# Designing a nanobody against a DUF4180 domain-containing protein

Our target was a DUF4180 domain-containing protein from Chloroflexota.

Target sequence: MADTLTTIQGVQMLVCAPDGKKLTGESEAVELIGETMYHGVDWILMPVERLDANFFQLKNRLAGHIIQKFVTYRKRLVILGDISSYVEQSSAFKAFVAETNRGTQIWFLKDLTELAARLEHMQQRECQ

Starting nanobody, numbered sequentially rather than by an antibody scheme: QVQLQESGGGLVQPGGSLRLSCAASGRSIRTDPMSWFRQAPGKEREFVAVAMGDGDRTFYADSVQGRFTVSRDDAKNTVYLQMNSLKPEDTAVYYCAIQERTTRYNRTQYWGQGTQVTVSA

Every structure and outcome you will meet here was computed, by comparing predicted interfaces, and none was measured.

## 1. Y105F

Our first candidate, Y105F, left the nanobody an equally good binder in the prediction. Tyr105, in the binder's CDR3, had rested against the target's Val11, Met122, Gln123 and Glu126, hydrogen-bonding to that glutamate. Phenylalanine let go of Glu126, kept the others and reached Trp43. So the hydroxyl looked dispensable, at least with the ring in place. The starting design remained the current lead.

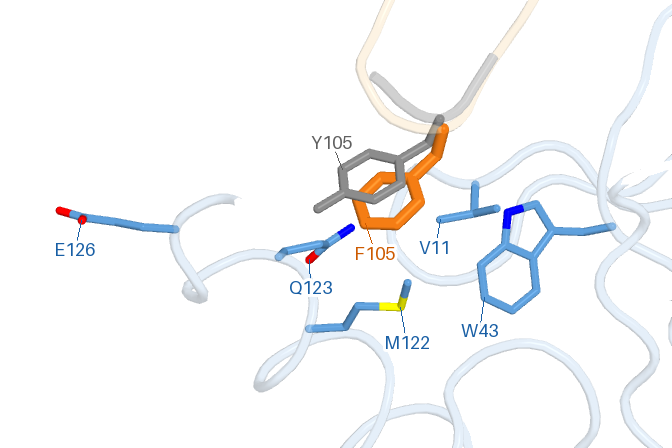
Y105F beside the target's Val11, Trp43, Met122, Gln123 and Glu126, with the old side chain gray, the new one orange and target residues blue. Here and below, any dashes link polar atoms that lie close in one sampled model; some don't hold up in repeat predictions, and the text doesn't count them.

## 2. R57D

For R57D, the predicted verdict was an improvement. Consider the charges. Arg57, in CDR2, had hydrogen-bonded to the backbone of the target's Thr72, but it also sat near another positive residue, the target's Arg74. Aspartate replaced that repulsion with a salt bridge, while the binder's Val50 and Met52 gained contact with the target's Tyr73 and Arg74, respectively. Relieving the repulsion plausibly let the loop settle closer. This candidate became the current lead.

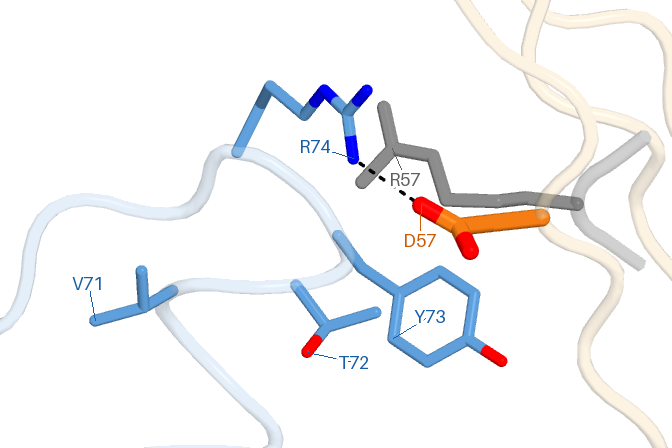
R57D with the target's Val71, Thr72, Tyr73 and Arg74.

## 3. M52T

With M52T, the predicted strength of binding shrank. Met52, also in CDR2, had lain against the target's Tyr73 and Arg74, whereas threonine only grazed Arg74. Methionine is long and flexible, and a short, branched side chain probably could not cover the same surface. We kept Met52.

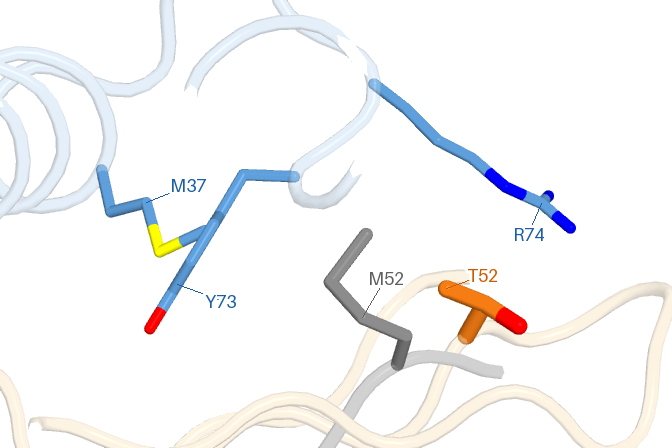
M52T with the target's Met37, Tyr73 and Arg74.

## 4. Y105L

Y105L rendered the nanobody less potent at binding, according to the model. Leucine still met the target's Val11 and Gln123, and its backbone hydrogen-bonded to Trp43, but tyrosine's contacts with Met122 and Glu126 were gone. Farther away, the binder's Asp62 lost its hydrogen bond to the target's Ser27.

Recall that phenylalanine had also given up Glu126, at no apparent cost. That suggested the important feature was an aromatic ring broad enough to reach Met122. Tyr105 stayed.

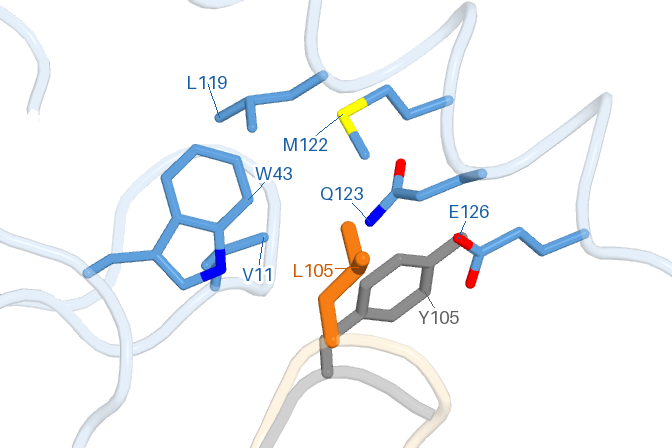
Y105L among the target's Val11, Trp43, Leu119, Met122, Gln123 and Glu126.

## 5. N106D

The N106D complex was predicted to hold together far less tightly than that of the current lead. Asn106, in CDR3, had hydrogen-bonded to the target's backbone at Gly10 and Gln12. With aspartate, the model could not place the binder reliably, so we had no new contacts to read. The two side chains are nearly the same shape, but aspartate is charged and cannot donate a hydrogen bond, which may be what this backbone required. The change was dropped.

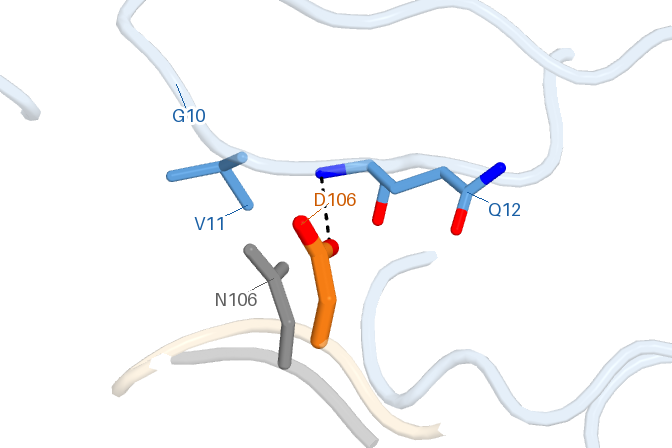
N106D beside the target's Gly10, Val11 and Gln12.

## 6. N106Y

N106Y left us with a much weaker predicted binder. Tyrosine leaned against the target's Gln12 but made none of asparagine's backbone hydrogen bonds. Other contacts went too: the binder's Val50, Tyr105 and Gln109 lost their packing against the target's Tyr73, Glu126 and Gly40, respectively. Taken with the aspartate result, this pointed to a site suited to a small, neutral amide. We kept Asn106.

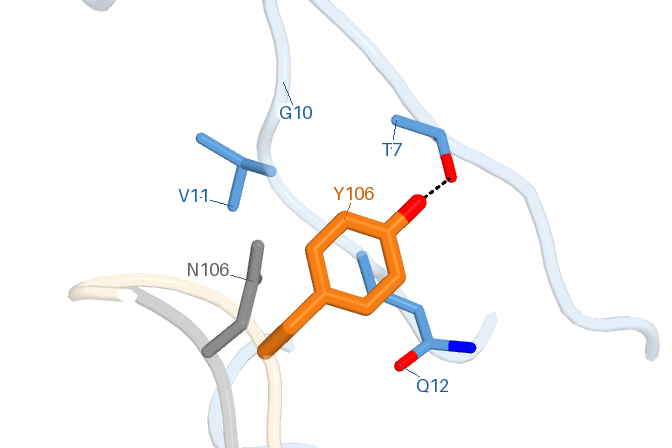
N106Y with the target's Thr7, Gly10, Val11 and Gln12.

## 7. D54F/D57T

The pair D54F/D57T came out as a neutral change in the prediction. Both CDR2 aspartates had formed salt bridges with the target's Arg74. In their place, Phe54 lay against Tyr73 and Arg74, and Thr57 against Tyr73. The binder's Met52 also reached the target's Met37, while its Phe37, Phe47 and Val50 lost contact with Met37, Gly34 and Tyr73, respectively.

We could not separate the two changes, but notice that the salt bridges proved replaceable, perhaps because new packing compensated. The current lead stood.

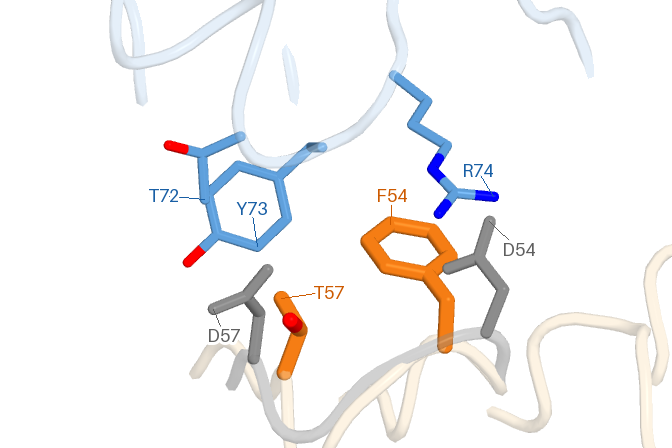
D54F/D57T with the target's Thr72, Tyr73 and Arg74.

## 8. S35W

For the S35W variant, computed binding strength fell sharply. Ser35, in CDR1, had only brushed the target's Met37. Tryptophan touched Val30, Ile33, Gly34, Met37 and Tyr73, which sounds attractive until you learn that the whole binder shifted.

In the framework, the binder's Phe47 lost the target's Gly34 and Met37, and its Phe37 traded Tyr38 for Gly34. The binder's Arg101 and Arg107 ended up near like charges, the target's Arg74 and Lys75. The big ring seemed to act as a wedge, gaining contacts at its neighbours' expense. Ser35 stayed.

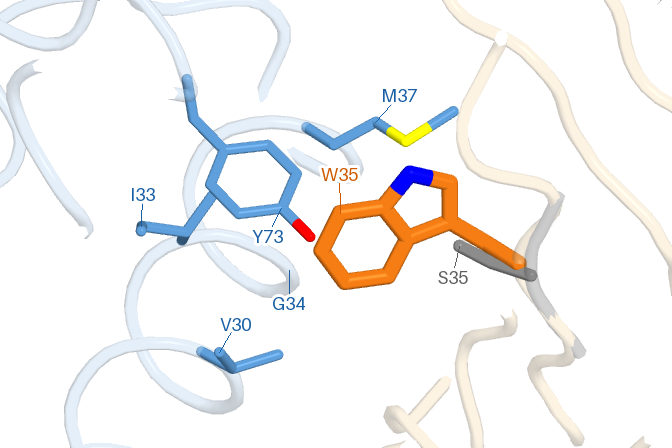
S35W with the target's Val30, Ile33, Gly34, Met37 and Tyr73, the old binder laid onto the new pose.

## 9. M52L/Q99L

M52L/Q99L rendered the binder far less potent in the prediction. Met52 had covered the target's Tyr73 and Arg74, while Gln99, in CDR3, had touched Met37 and Gly40 and hydrogen-bonded to the Met37 backbone. The double leucine yielded no trustworthy arrangement of the complex. Leucine's side chain cannot make that hydrogen bond, and it is shaped differently from methionine, so either change could have been responsible. Neither was carried forward.

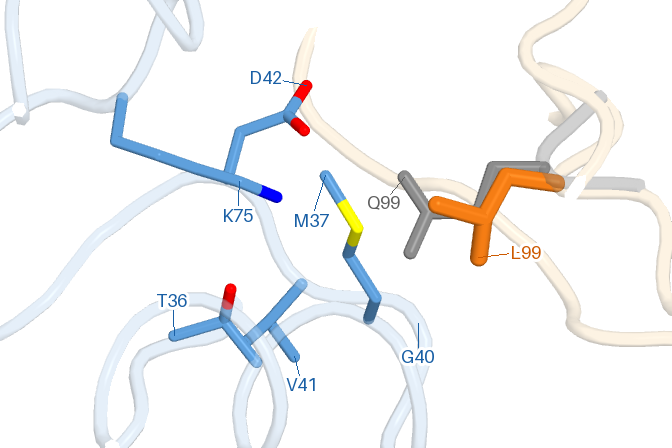
Q99L with the target's Thr36, Met37, Gly40, Val41, Asp42 and Lys75.

## 10. Q99K

The Q99K complex was expected to be much looser than that of the current lead. Again the model found no convincing placement, leaving no contacts to explain the result. We could only infer that lysine, longer than glutamine and positively charged, was a poor substitute for a neutral amide against the backbone of the target's Met37. The change was set aside.

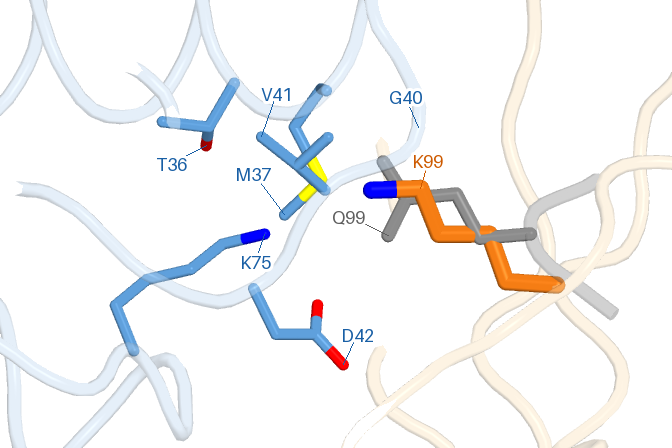
Q99K with the target's Thr36, Met37, Gly40, Val41, Asp42 and Lys75.

## 11. F59L/R107L

F59L/R107L left the nanobody a much stronger predicted binder. In CDR2, Leu59 kept phenylalanine's contacts with the target's Val30, Ile33 and Tyr73, though not its backbone hydrogen bond to Tyr73. In CDR3, Arg107 had made a salt bridge with the target's Asp42; leucine gave that up and spread across Gly40, Val41 and Asp42.

The surroundings adjusted as well. The backbones of the binder's Thr31 and Gly53 now hydrogen-bonded to the target's Arg74. The binder's Asp57 exchanged its salt bridge for contact with the target's Tyr73, which Val50 no longer touched. A snugger fit may have outweighed the lost charge pairs, but neither leucine could be credited alone. Both went into the new lead.

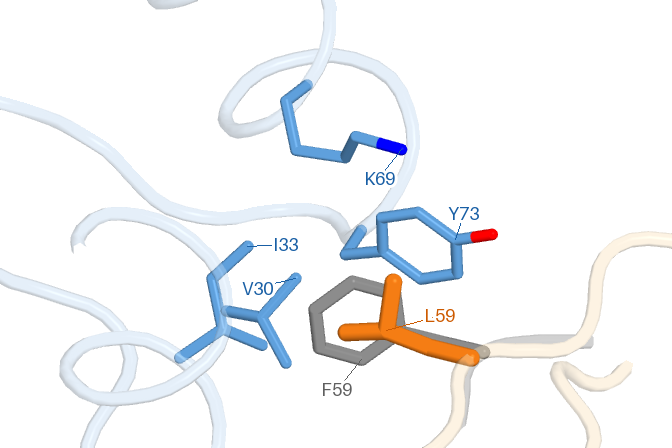
F59L with the target's Val30, Ile33, Lys69 and Tyr73.

## 12. Q99N

Our summary for Q99N was a predicted improvement. Asparagine preserved glutamine's hydrogen bond to the backbone of the target's Met37 while giving up the packing against that residue, and the binder's Gln109 lost its packing against the target's Gly40. Those losses did not explain a gain. Perhaps the shorter amide made the same bond with less strain, which would also fit the poor showing of the leucine and lysine candidates. This became the current lead.

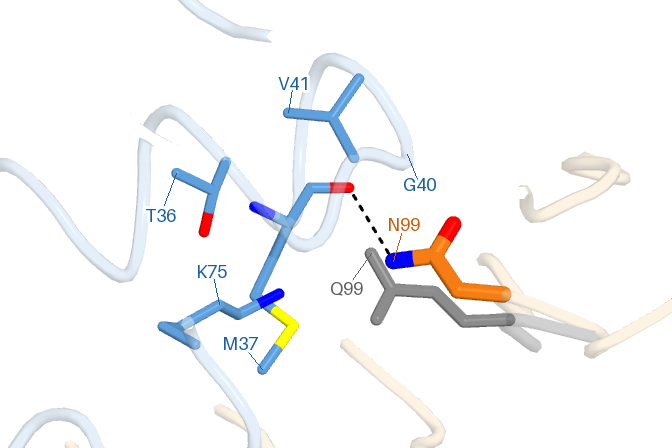
Q99N with the target's Thr36, Met37, Gly40, Val41 and Lys75.

## 13. M52T

When M52T was tried on this newer lead, predicted binding weakened again. Threonine kept the target's Tyr73 but lost Arg74, and the binder's Thr31 and Gly53 both lost their backbone hydrogen bonds to that arginine. The binder's Val50 regained the target's Tyr73, evidently not enough to compensate. Methionine may have helped hold Arg74 where those backbone groups could reach it, and it stayed.

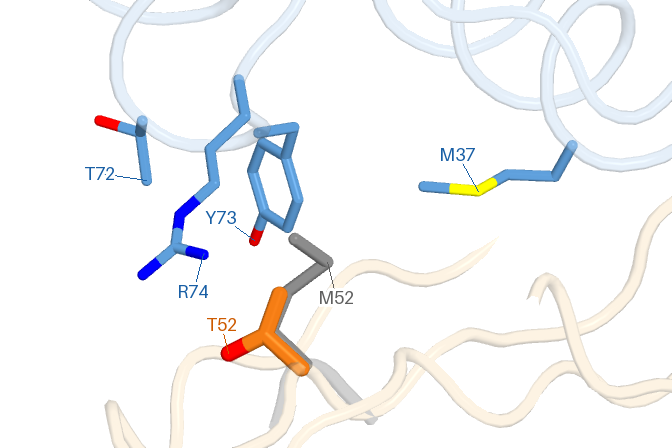
M52T with the target's Met37, Thr72, Tyr73 and Arg74.

## 14. Q109S

Q109S made the binder neither more nor less potent in the model. Gln109, in CDR3, had hydrogen-bonded to the target's backbone at Met37 and Tyr38. Serine merely skimmed the stretch from Met37 to Gly40, while the binder's Asn99 gained packing against Met37. Either that compensated, or these particular hydrogen bonds contributed little. We retained Gln109.

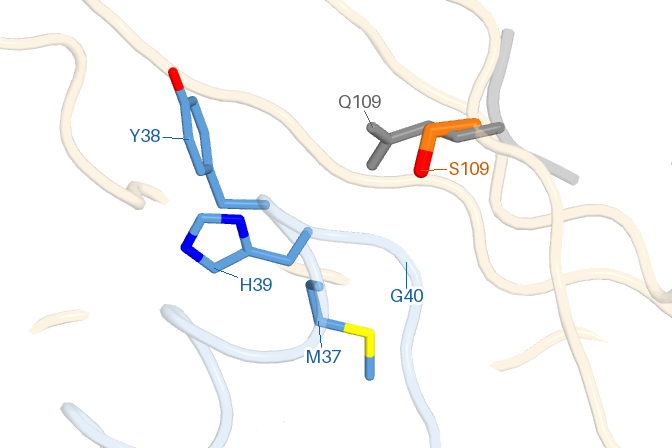
Q109S along the target's Met37, Tyr38, His39 and Gly40.

## 15. T31S

The T31S complex was predicted to be about as tight as that of the current lead. This CDR1 residue hydrogen-bonded to the target's Arg74 through its backbone, both before and after the change, so removing a side-chain methyl group presumably mattered little. Thr31 stayed.

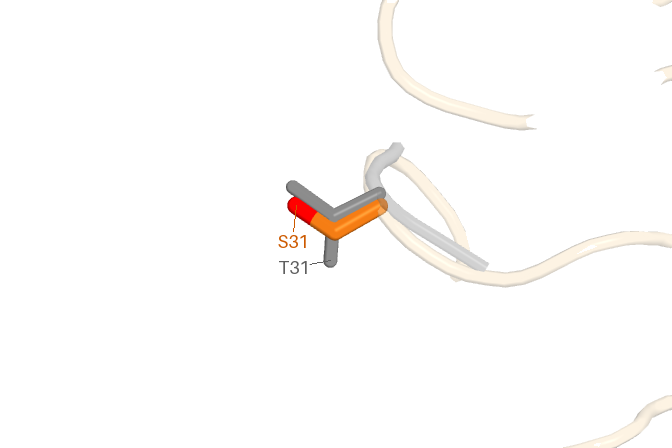
T31S, with no target residue close enough to be drawn.

## What this target wants from a binder

The best design was candidate 12, carrying R57D/F59L/Q99N/R107L. Its interface was modelled with confidence, and it was predicted to bind far better than the starting nanobody.

Final sequence: QVQLQESGGGLVQPGGSLRLSCAASGRSIRTDPMSWFRQAPGKEREFVAVAMGDGDDTLYADSVQGRFTVSRDDAKNTVYLQMNSLKPEDTAVYYCAINERTTRYNLTQYWGQGTQVTVSA

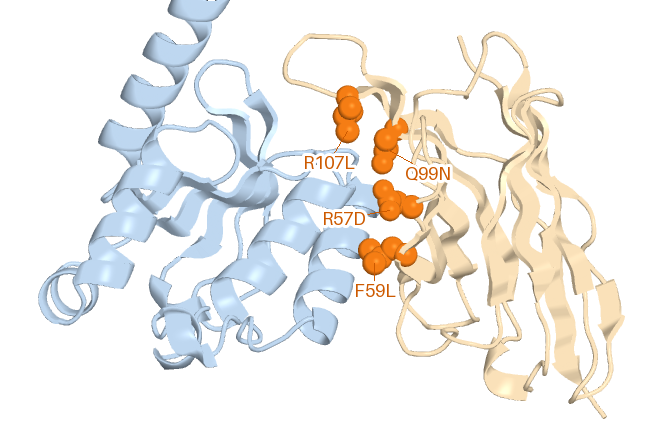
The whole final complex, with the target pale blue, the binder pale orange and the side chains that differ from the start as orange spheres.

So what should you take away? The predictions favored a hydrophobic surface over the target's helix from Val30 to Tyr38, supplied by the binder's Pro33, Phe37, Arg45, Phe47, Val50, Leu59 and Trp111. Position 35 did better with a small serine than with tryptophan, which displaced the binder.

Around the target's Tyr73 and Arg74, they favored a long, flexible methionine at binder position 52, no positive charge at 57, and backbone hydrogen bonds from 31, 53 and 58. In CDR3, they favored an aromatic ring at 105 against the target's Val11 and Met122, and small, neutral amides at 99 and 106 facing the target's backbone. Leucine at 107 suited the target's Gly40 to Asp42, though it was only tested together with Leu59. The binder's Arg101 and Arg104 paired with the target's Asp42 and Glu126 but were never varied, and positions 31 and 109 tolerated serine.

What the predictions argued against was shortening Met52, removing the ring at 105, or replacing the amides at 99 and 106 with charged or bulky side chains. Several salt bridges could be traded away, while the designs that fared best kept a close fit and well-placed hydrogen bonds involving backbone atoms.